# Recognition of a Streptomyces DUF2795 protein by an antibody Fv

A surface made of helices and loops poses a mixed chemical problem. Its exposed backbone needs hydrogen-bond partners, its aromatic and proline rings need cover, and its charges need either water or a countercharge. The site considered here, on a DUF2795 domain-containing protein from Streptomyces, presents all of these together.

Target sequence: MEAVEIVRVLSGFAQWPARPHVLAQWAKDAGADDLLVGVLRSLPDRAYADVDDVRTTLANLAALDPDRP

Starting Fv: VH: EVTLKESGPALVKPTQTLTLTCTFSGFSLSTSGVSVGWIRQPPGKALEWLANINSADDKLYNPSLKNRLTISKDTSKNQVVLTMTNMDPVDTATYYCARVSKPGLSVWGQGTMVTVSS VL: DIQMTQSPSSLSASVGDRVTITCLASEDIGYALAWYQQKPGKAPKLLIYAADFLQSGVPSRFSGSGSGTDYTLTISSLQPEDFATYYCQQSFQRPLTFGGGTKVEIK

Backbone model:
Amino acid sequence: MEAVEIVRVLSGFAQWPARPHVLAQWAKDAGADDLLVGVLRSLPDRAYADVDDVRTTLANLAALDPDRP
Amino acid sequence: EVTLKESGPALVKPTQTLTLTCTFSGFSLSTSGVSVGWIRQPPGKALEWLANINSADDKLYNPSLKNRLTISKDTSKNQVVLTMTNMDPVDTATYYCARVSKPGLSVWGQGTMVTVSS
Amino acid sequence: DIQMTQSPSSLSASVGDRVTITCLASEDIGYALAWYQQKPGKAPKLLIYAADFLQSGVPSRFSGSGSGTDYTLTISSLQPEDFATYYCQQSFQRPLTFGGGTKVEIK
């Protein structure tokens, strides 16, 4: 899963701050594939401040477990 | 129909605390994925974002103003309240509340002008 | 903070003209860019979100484009009701920041 896809899907989301289930539902409603929706749903359960907060969190998780999707 | 209306004092003296109330209808902050935000616009100048609050009571503040801002909600009254401490003449602006929804700041209140002067 | 630089700050145009307004972000904002229209004494109105998605009810003569740091609002054929001030706004990184505005005036 490329960070570009996640940033692009969330570029229209404005309801910050937001938790993973809200982000995942928005992505699903926007037509994102099940893999991307699943990645968002699996984020650490906290309030995210913006797209960059999500992007950097996913990048950090990938660095700790490079097999993560 | 979704509407929002700002209320509060039109005139505040320097150092005083401003309290603004946003009263809205047509939606509820008990609904997941909905936020309300505050934005201000000094006369003839650019818009400046202040703070957001969502249905989960998560809050987000403009970092440059974080020590001066407090946002809260009363879901049963359909209200969001913004408090800004230590007001200064540079804070003179029109203050807007807006519903933050799927497509950005899609519904705005009419705005309330706040003048900070001796 | 991500600074948004709009250009031009103002322009004069005639009904029917093609108008282009530019917004430059100080860093890559990943299409997280909205455009607003504001008329005197009124709250801003959302036109474009996610760089190129047209908000419901907005005429198709409005379009957005761009990527990375460079974004553009285009009005293909200016109408009398389009004379207003236009703002871009990024939502990639807090604080949410707006451009300085572009005032479109009748020639």

Binder residues are marked HC (heavy chain) or LC (light chain), and unmarked residues belong to the target. Numbering is sequential along each chain and follows no antibody scheme. All structures and binding outcomes here come from a predictive model, not from measurement.

In the starting complex, the heavy chain addresses the loop from Ala14 to Arg19, with nearby His21 and Trp26. The light chain covers Val7, Arg8 and Ser11 on a helix, and the stretch from Asp50 to Asp52. Each mutant is made from the current lead, initially this Fv, and compared with it.

## The Ala14 to Arg19 loop and its neighbours

With HC Ser35→Gly and HC Ser101→Gly in place, the binder is predicted to fall far behind the current lead. HC Ser35 lies against Gln15 and hydrogen-bonds to its backbone, while HC Ser101 only grazes Ala14 and Gln15. The mutant cannot be placed reliably on the target. Lost hydroxyls and a looser backbone are plausible causes, but the replacements cannot be judged separately.

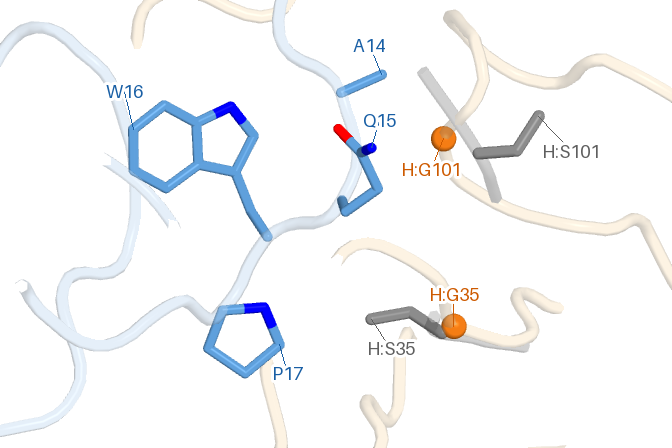
HC Ser35→Gly and HC Ser101→Gly overlaid on the earlier pose, with old side chains gray, new ones orange, and target residues Ala14 to Pro17 blue. These views use one predicted model apiece and draw its polar contacts as dashes; the text goes by what most predictions agree on, which may be fewer bonds.

The model suggests that HC Asn54→Ser with HC Leu60→Tyr leaves affinity far lower than before. In the lead, HC Asn54 hydrogen-bonds to the Pro17 backbone, and HC Leu60 rests on Trp16, Pro17 and Ala49. Serine may be too short for its task, or tyrosine too large, but no dependable complex emerges to show which.

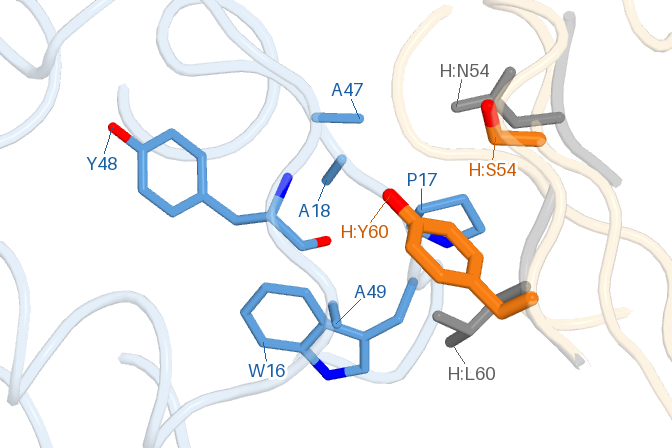
HC Asn54→Ser and HC Leu60→Tyr overlaid on the earlier pose, near Trp16, Pro17 and Ala49.

Should HC Ser101→Thr and LC Ser91→Ile be made, recognition is expected to deteriorate sharply. Both serines skim the target, LC Ser91 passing close to Ser11, Phe13, Trp16, Asp50 and Val51. The mutant has no well-defined binding mode. Light contact need not mean spare room, and either branched side chain might crowd its surroundings.

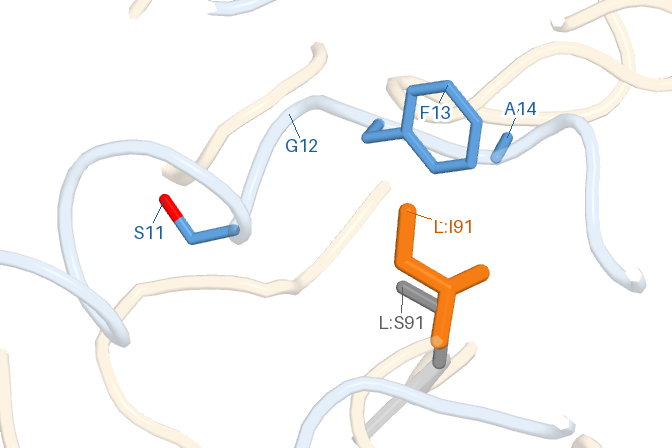
LC Ser91→Ile overlaid on the earlier pose, beside Ser11 to Ala14.

Consider HC Asp58→Leu with HC Leu60→Tyr, which greatly worsens predicted binding. HC Asp58 forms a salt bridge with Arg19 and touches Pro17 and Ala47, and leucine cannot supply that charge. The new arrangement is uncertain. Tyrosine at HC 60 has now appeared in two poor mutants, which makes it suspect without isolating its effect.

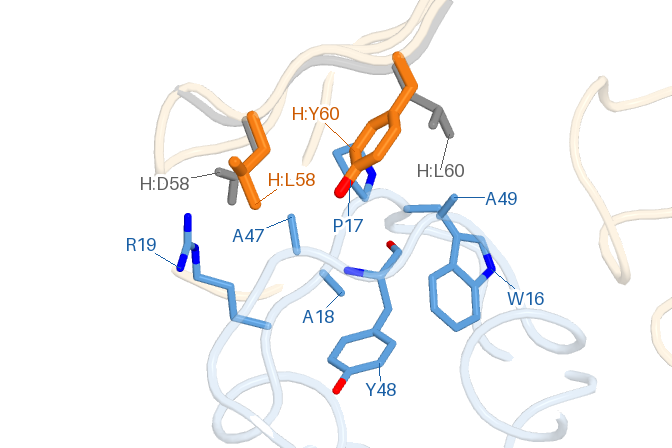
HC Asp58→Leu and HC Leu60→Tyr overlaid on the earlier pose, near Trp16, Pro17, Arg19 and Ala47.

With HC Lys102→Phe and LC Ser91→Leu in place, the modelled binder badly underperforms the current lead. HC Lys102 originally lies against Trp26, but the mutant docks too uncertainly to show whether phenylalanine does likewise. A larger hydrocarbon at LC 91 again accompanies a loss, though either replacement could be responsible. The starting Fv remains the lead.

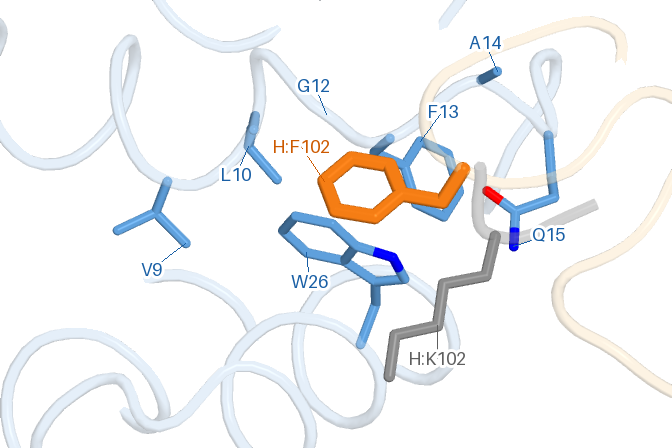
HC Lys102→Phe overlaid on the earlier pose, near Phe13, Gln15 and Trp26.

The model suggests that HC Val100→Phe leaves affinity higher than before. Valine touches Ala14 and Gln15, whereas phenylalanine settles on Ala14 alone. Around it, HC Ser35 moves its hydrogen bond from the backbone of Gln15 to that of Trp16, and HC Pro103 takes over from HC Lys102 against Trp26. LC Gln93 loses its packing against Asp52 but keeps its hydrogen bond. The benefit may therefore come from a reseating of the interface around the larger ring. This mutant becomes the current lead.

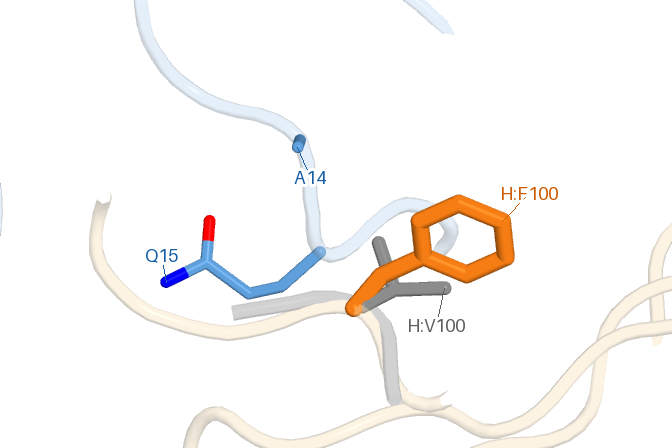
HC Val100→Phe beside Ala14 and Gln15.

## The Ser11 helix and the charged patches

Should LC Gly30→Phe be made, recognition is predicted to continue essentially unaltered. Glycine only brushes Val7 and Ser11, while phenylalanine makes a definite contact with Val7. The hydrophobic pairing is chemically reasonable but brings no clear gain, and it is not kept.

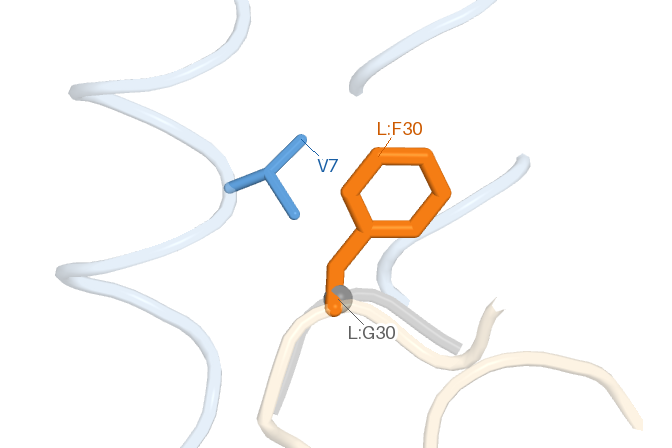
LC Gly30→Phe beside Val7.

Consider LC Ala32→His with LC Leu33→Thr, which severely weakens computed binding. The methyl group of LC Ala32 sits against Ser11, whereas LC Leu33 has no lasting contact with the target. The mutant yields no trustworthy complex. Histidine may be too bulky beside the helix, or threonine may give the CDR-L1 loop less internal support.

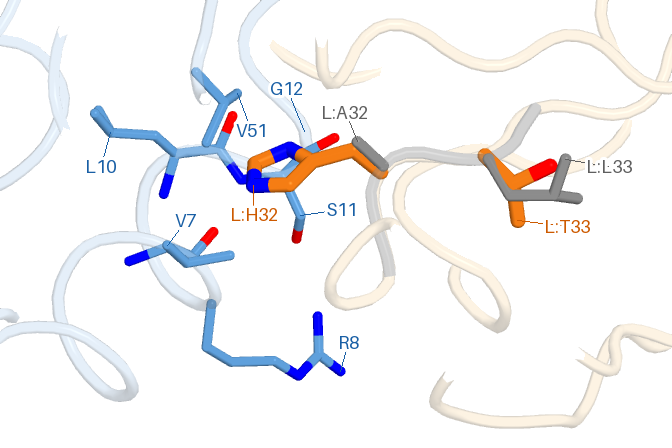
LC Ala32→His and LC Leu33→Thr overlaid on the earlier pose, near Val7, Arg8, Ser11 and Val51.

With HC Ala56→Glu and LC Gln93→Arg in place, the binder is predicted to outbind the current lead. HC Ala56 scarcely reaches Arg19, but glutamate lies against it, although without a salt bridge. LC Arg93 exchanges the glutamine's hydrogen bond to Asp52 for a salt bridge and rests against both Asp50 and Asp52. Each replacement brings an opposite charge to a charged patch, which probably explains the gain, though their shares are unknown. Both pass into the new lead.

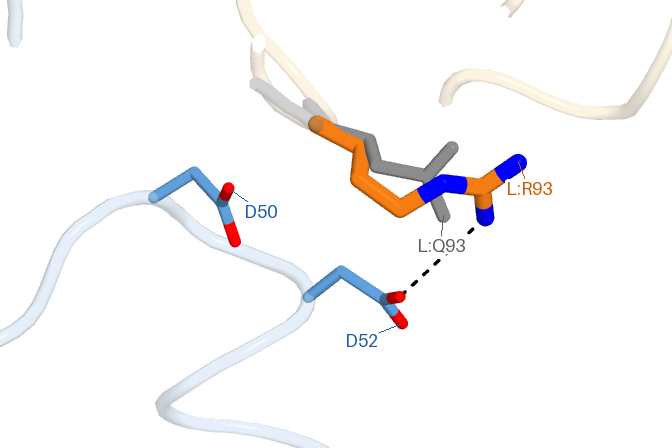
LC Gln93→Arg beside Asp50 and Asp52.

## Behind the contact surface

The model suggests that HC Val34→Thr leaves affinity about where it was. Neither of these similarly shaped side chains steadily engages the target. HC Asn54 gains a packing contact with Pro17, to no evident advantage, and the lead keeps valine.

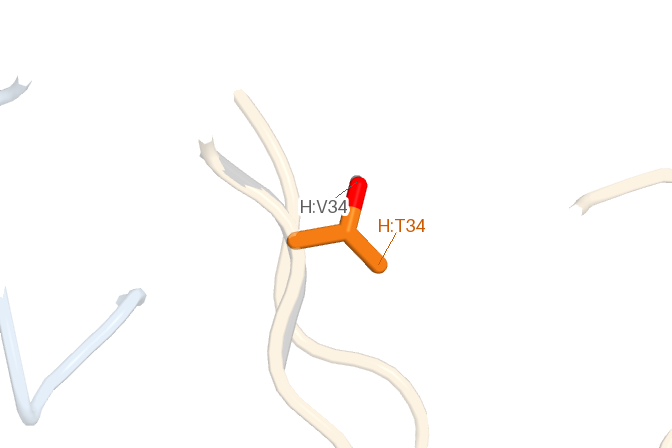
HC Val34→Thr, with no target residue close enough to be drawn.

Should LC Gln55→Asp be made, predicted recognition stays much the same. Neither residue maintains contact with the target. The contact between HC Pro103 and Trp26 disappears without apparent cost, and the replacement is not carried forward.

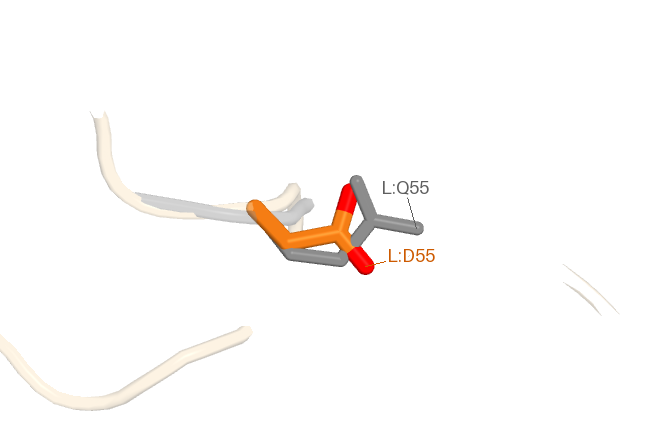
LC Gln55→Asp, with no target residue within drawing range.

## Ser11 to Gln15 and the adjoining Trp26

Consider LC Ala32→Lys, which makes predicted binding far worse. Where alanine simply meets Ser11, lysine hydrogen-bonds to the backbone of Leu10, Ser11 and Phe13 and presses against Ser11 and Val51. HC Ser35 and HC Asn54 also gain packing, on Gln15 and Pro17 respectively. These richer contacts do not explain the loss. The cost of fitting a large polar group into a tight space is one possibility, consistent with the earlier histidine mutant.

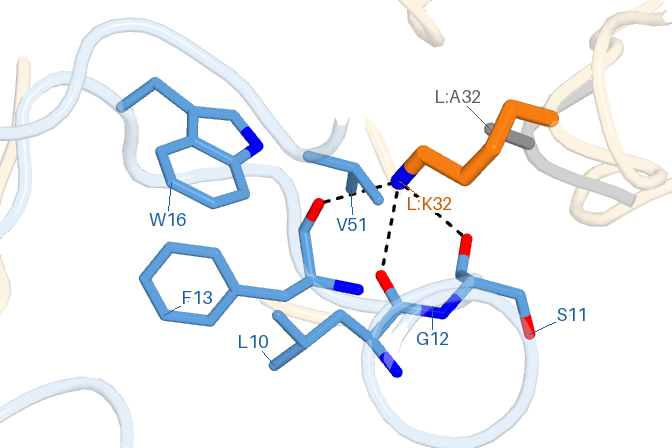
LC Ala32→Lys among Leu10, Ser11, Phe13 and Val51.

With HC Pro103→Tyr in place, the modelled binder falls far short of the current lead. Tyrosine preserves the contact with Trp26, but its surroundings shift. The HC Ser101 backbone loses a hydrogen bond to Gln15 and the HC Gly33 backbone gains one, while HC Lys102 engages Trp26 through packing and a backbone hydrogen bond. This suggests that removing proline alters the shape of CDR-H3.

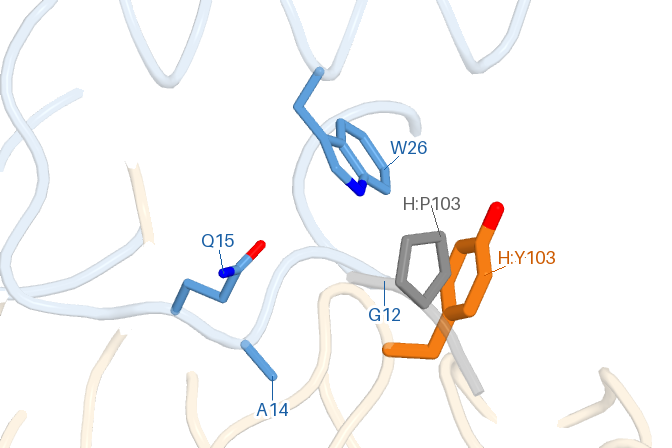
HC Pro103→Tyr near Gly12, Ala14, Gln15 and Trp26.

The model suggests that HC Pro103→Ser leaves affinity much lower than before. Serine gives up Trp26 and finds no other stable partner. Since the LC Gln55→Asp mutant loses that contact harmlessly, the likelier cause is the removal of proline's restraint on the backbone.

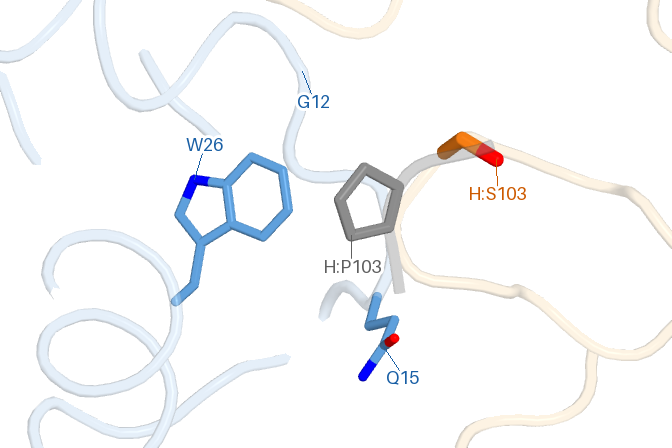
HC Pro103→Ser near Gly12, Gln15 and Trp26.

Should HC Val34→Thr and LC Ser91→Asp be made, recognition is expected to remain roughly level. The threonine just reaches Gln15, and the aspartate, like the serine before it, makes only glancing contacts, here with Phe13, Ala14, Trp16 and Val51. The backbone hydrogen bond to Gln15 passes from HC Ser101 to HC Gly33. HC Phe100 leaves Ala14, while HC Ser35 closes on Gln15 and HC Asn54 on Pro17. These shifts may offset one another, and the lead is unchanged.

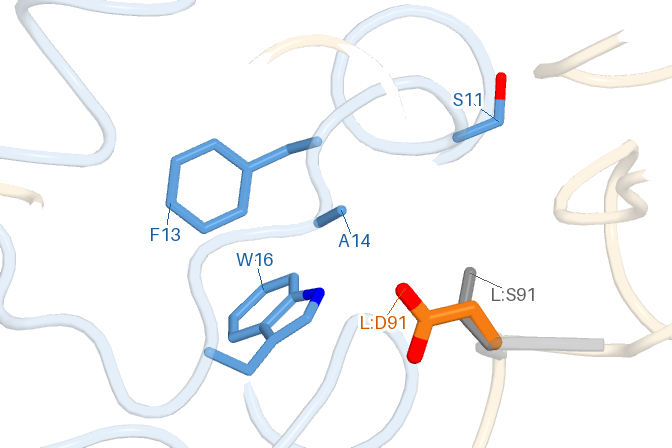
LC Ser91→Asp near Ser11, Phe13, Ala14 and Trp16.

Consider HC Pro103→Val, which greatly weakens computed binding. Valine still meets Trp26, HC Phe100 gains contact with Gln15, and HC Lys102 forms a backbone-to-backbone hydrogen bond with Ala14. However, HC Ser101 loses its bond to Gln15, and LC Ala50 parts from Ser11. Even a hydrophobic residue of similar size cannot stand in for proline, which again points to loop conformation. Proline stays.

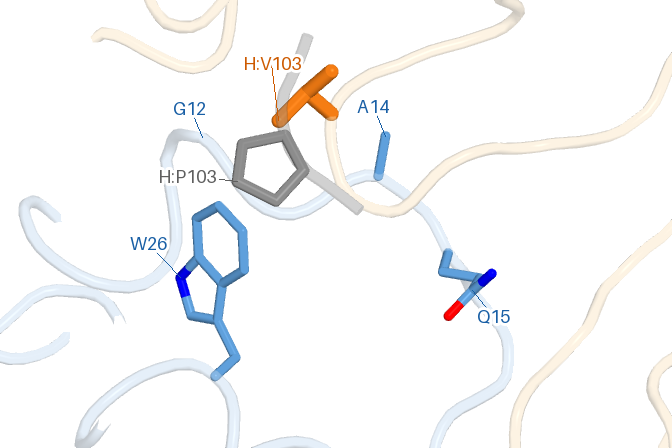
HC Pro103→Val near Gly12, Ala14, Gln15 and Trp26.

## The interface as a whole

The best design carries HC Ala56→Glu, HC Val100→Phe and LC Gln93→Arg. It is predicted to bind far better than the starting Fv, and its interface is modelled with moderate confidence.

Final Fv: VH: EVTLKESGPALVKPTQTLTLTCTFSGFSLSTSGVSVGWIRQPPGKALEWLANINSEDDKLYNPSLKNRLTISKDTSKNQVVLTMTNMDPVDTATYYCARFSKPGLSVWGQGTMVTVSS VL: DIQMTQSPSSLSASVGDRVTITCLASEDIGYALAWYQQKPGKAPKLLIYAADFLQSGVPSRFSGSGSGTDYTLTISSLQPEDFATYYCQQSFRRPLTFGGGTKVEIK

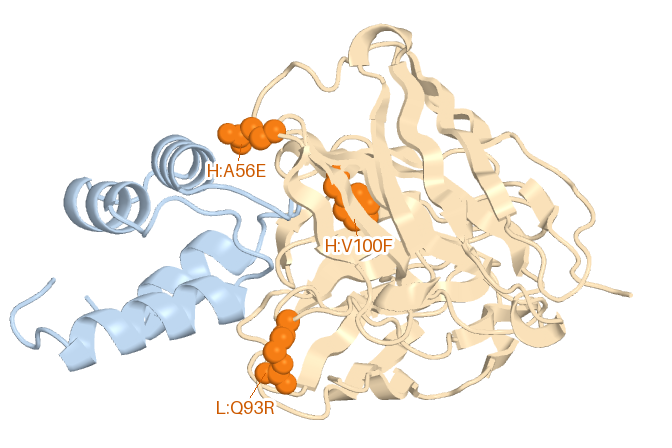
The final complex, with the target pale blue, the binder pale orange, and side chains that differ from the start as orange spheres.

Along the target's central loop, the predictions favor small polar side chains facing the backbone: HC Ser35 and HC Asn52 at Trp16, and HC Asn54 at Pro17. HC Leu60 supplies aliphatic cover beside them, and HC Ser32 hydrogen-bonds to His21. On the light chain, LC Phe92 covers Val7 and Val51 and, with LC Arg94, makes backbone hydrogen bonds to the Asp50 to Asp52 stretch. These roles are read from the modelled complex and have not been isolated by single replacements.

The predictions also favor complementary charge, with HC Glu56 and HC Asp58 at Arg19, LC Arg93 at the target's Asp50 and Asp52, and LC Asp52 at Arg8. The clearest individual preferences are for phenylalanine over valine at HC 100, proline at HC 103, and a small residue at LC 32 against Ser11.

They argue against replacing that proline or enlarging LC Ala32, even when new contacts result. Less certainly, because the evidence comes from paired replacements, they disfavor bulky hydrocarbons at LC 91, tyrosine at HC 60, glycines at HC 35 and HC 101, and loss of the charge at HC 58.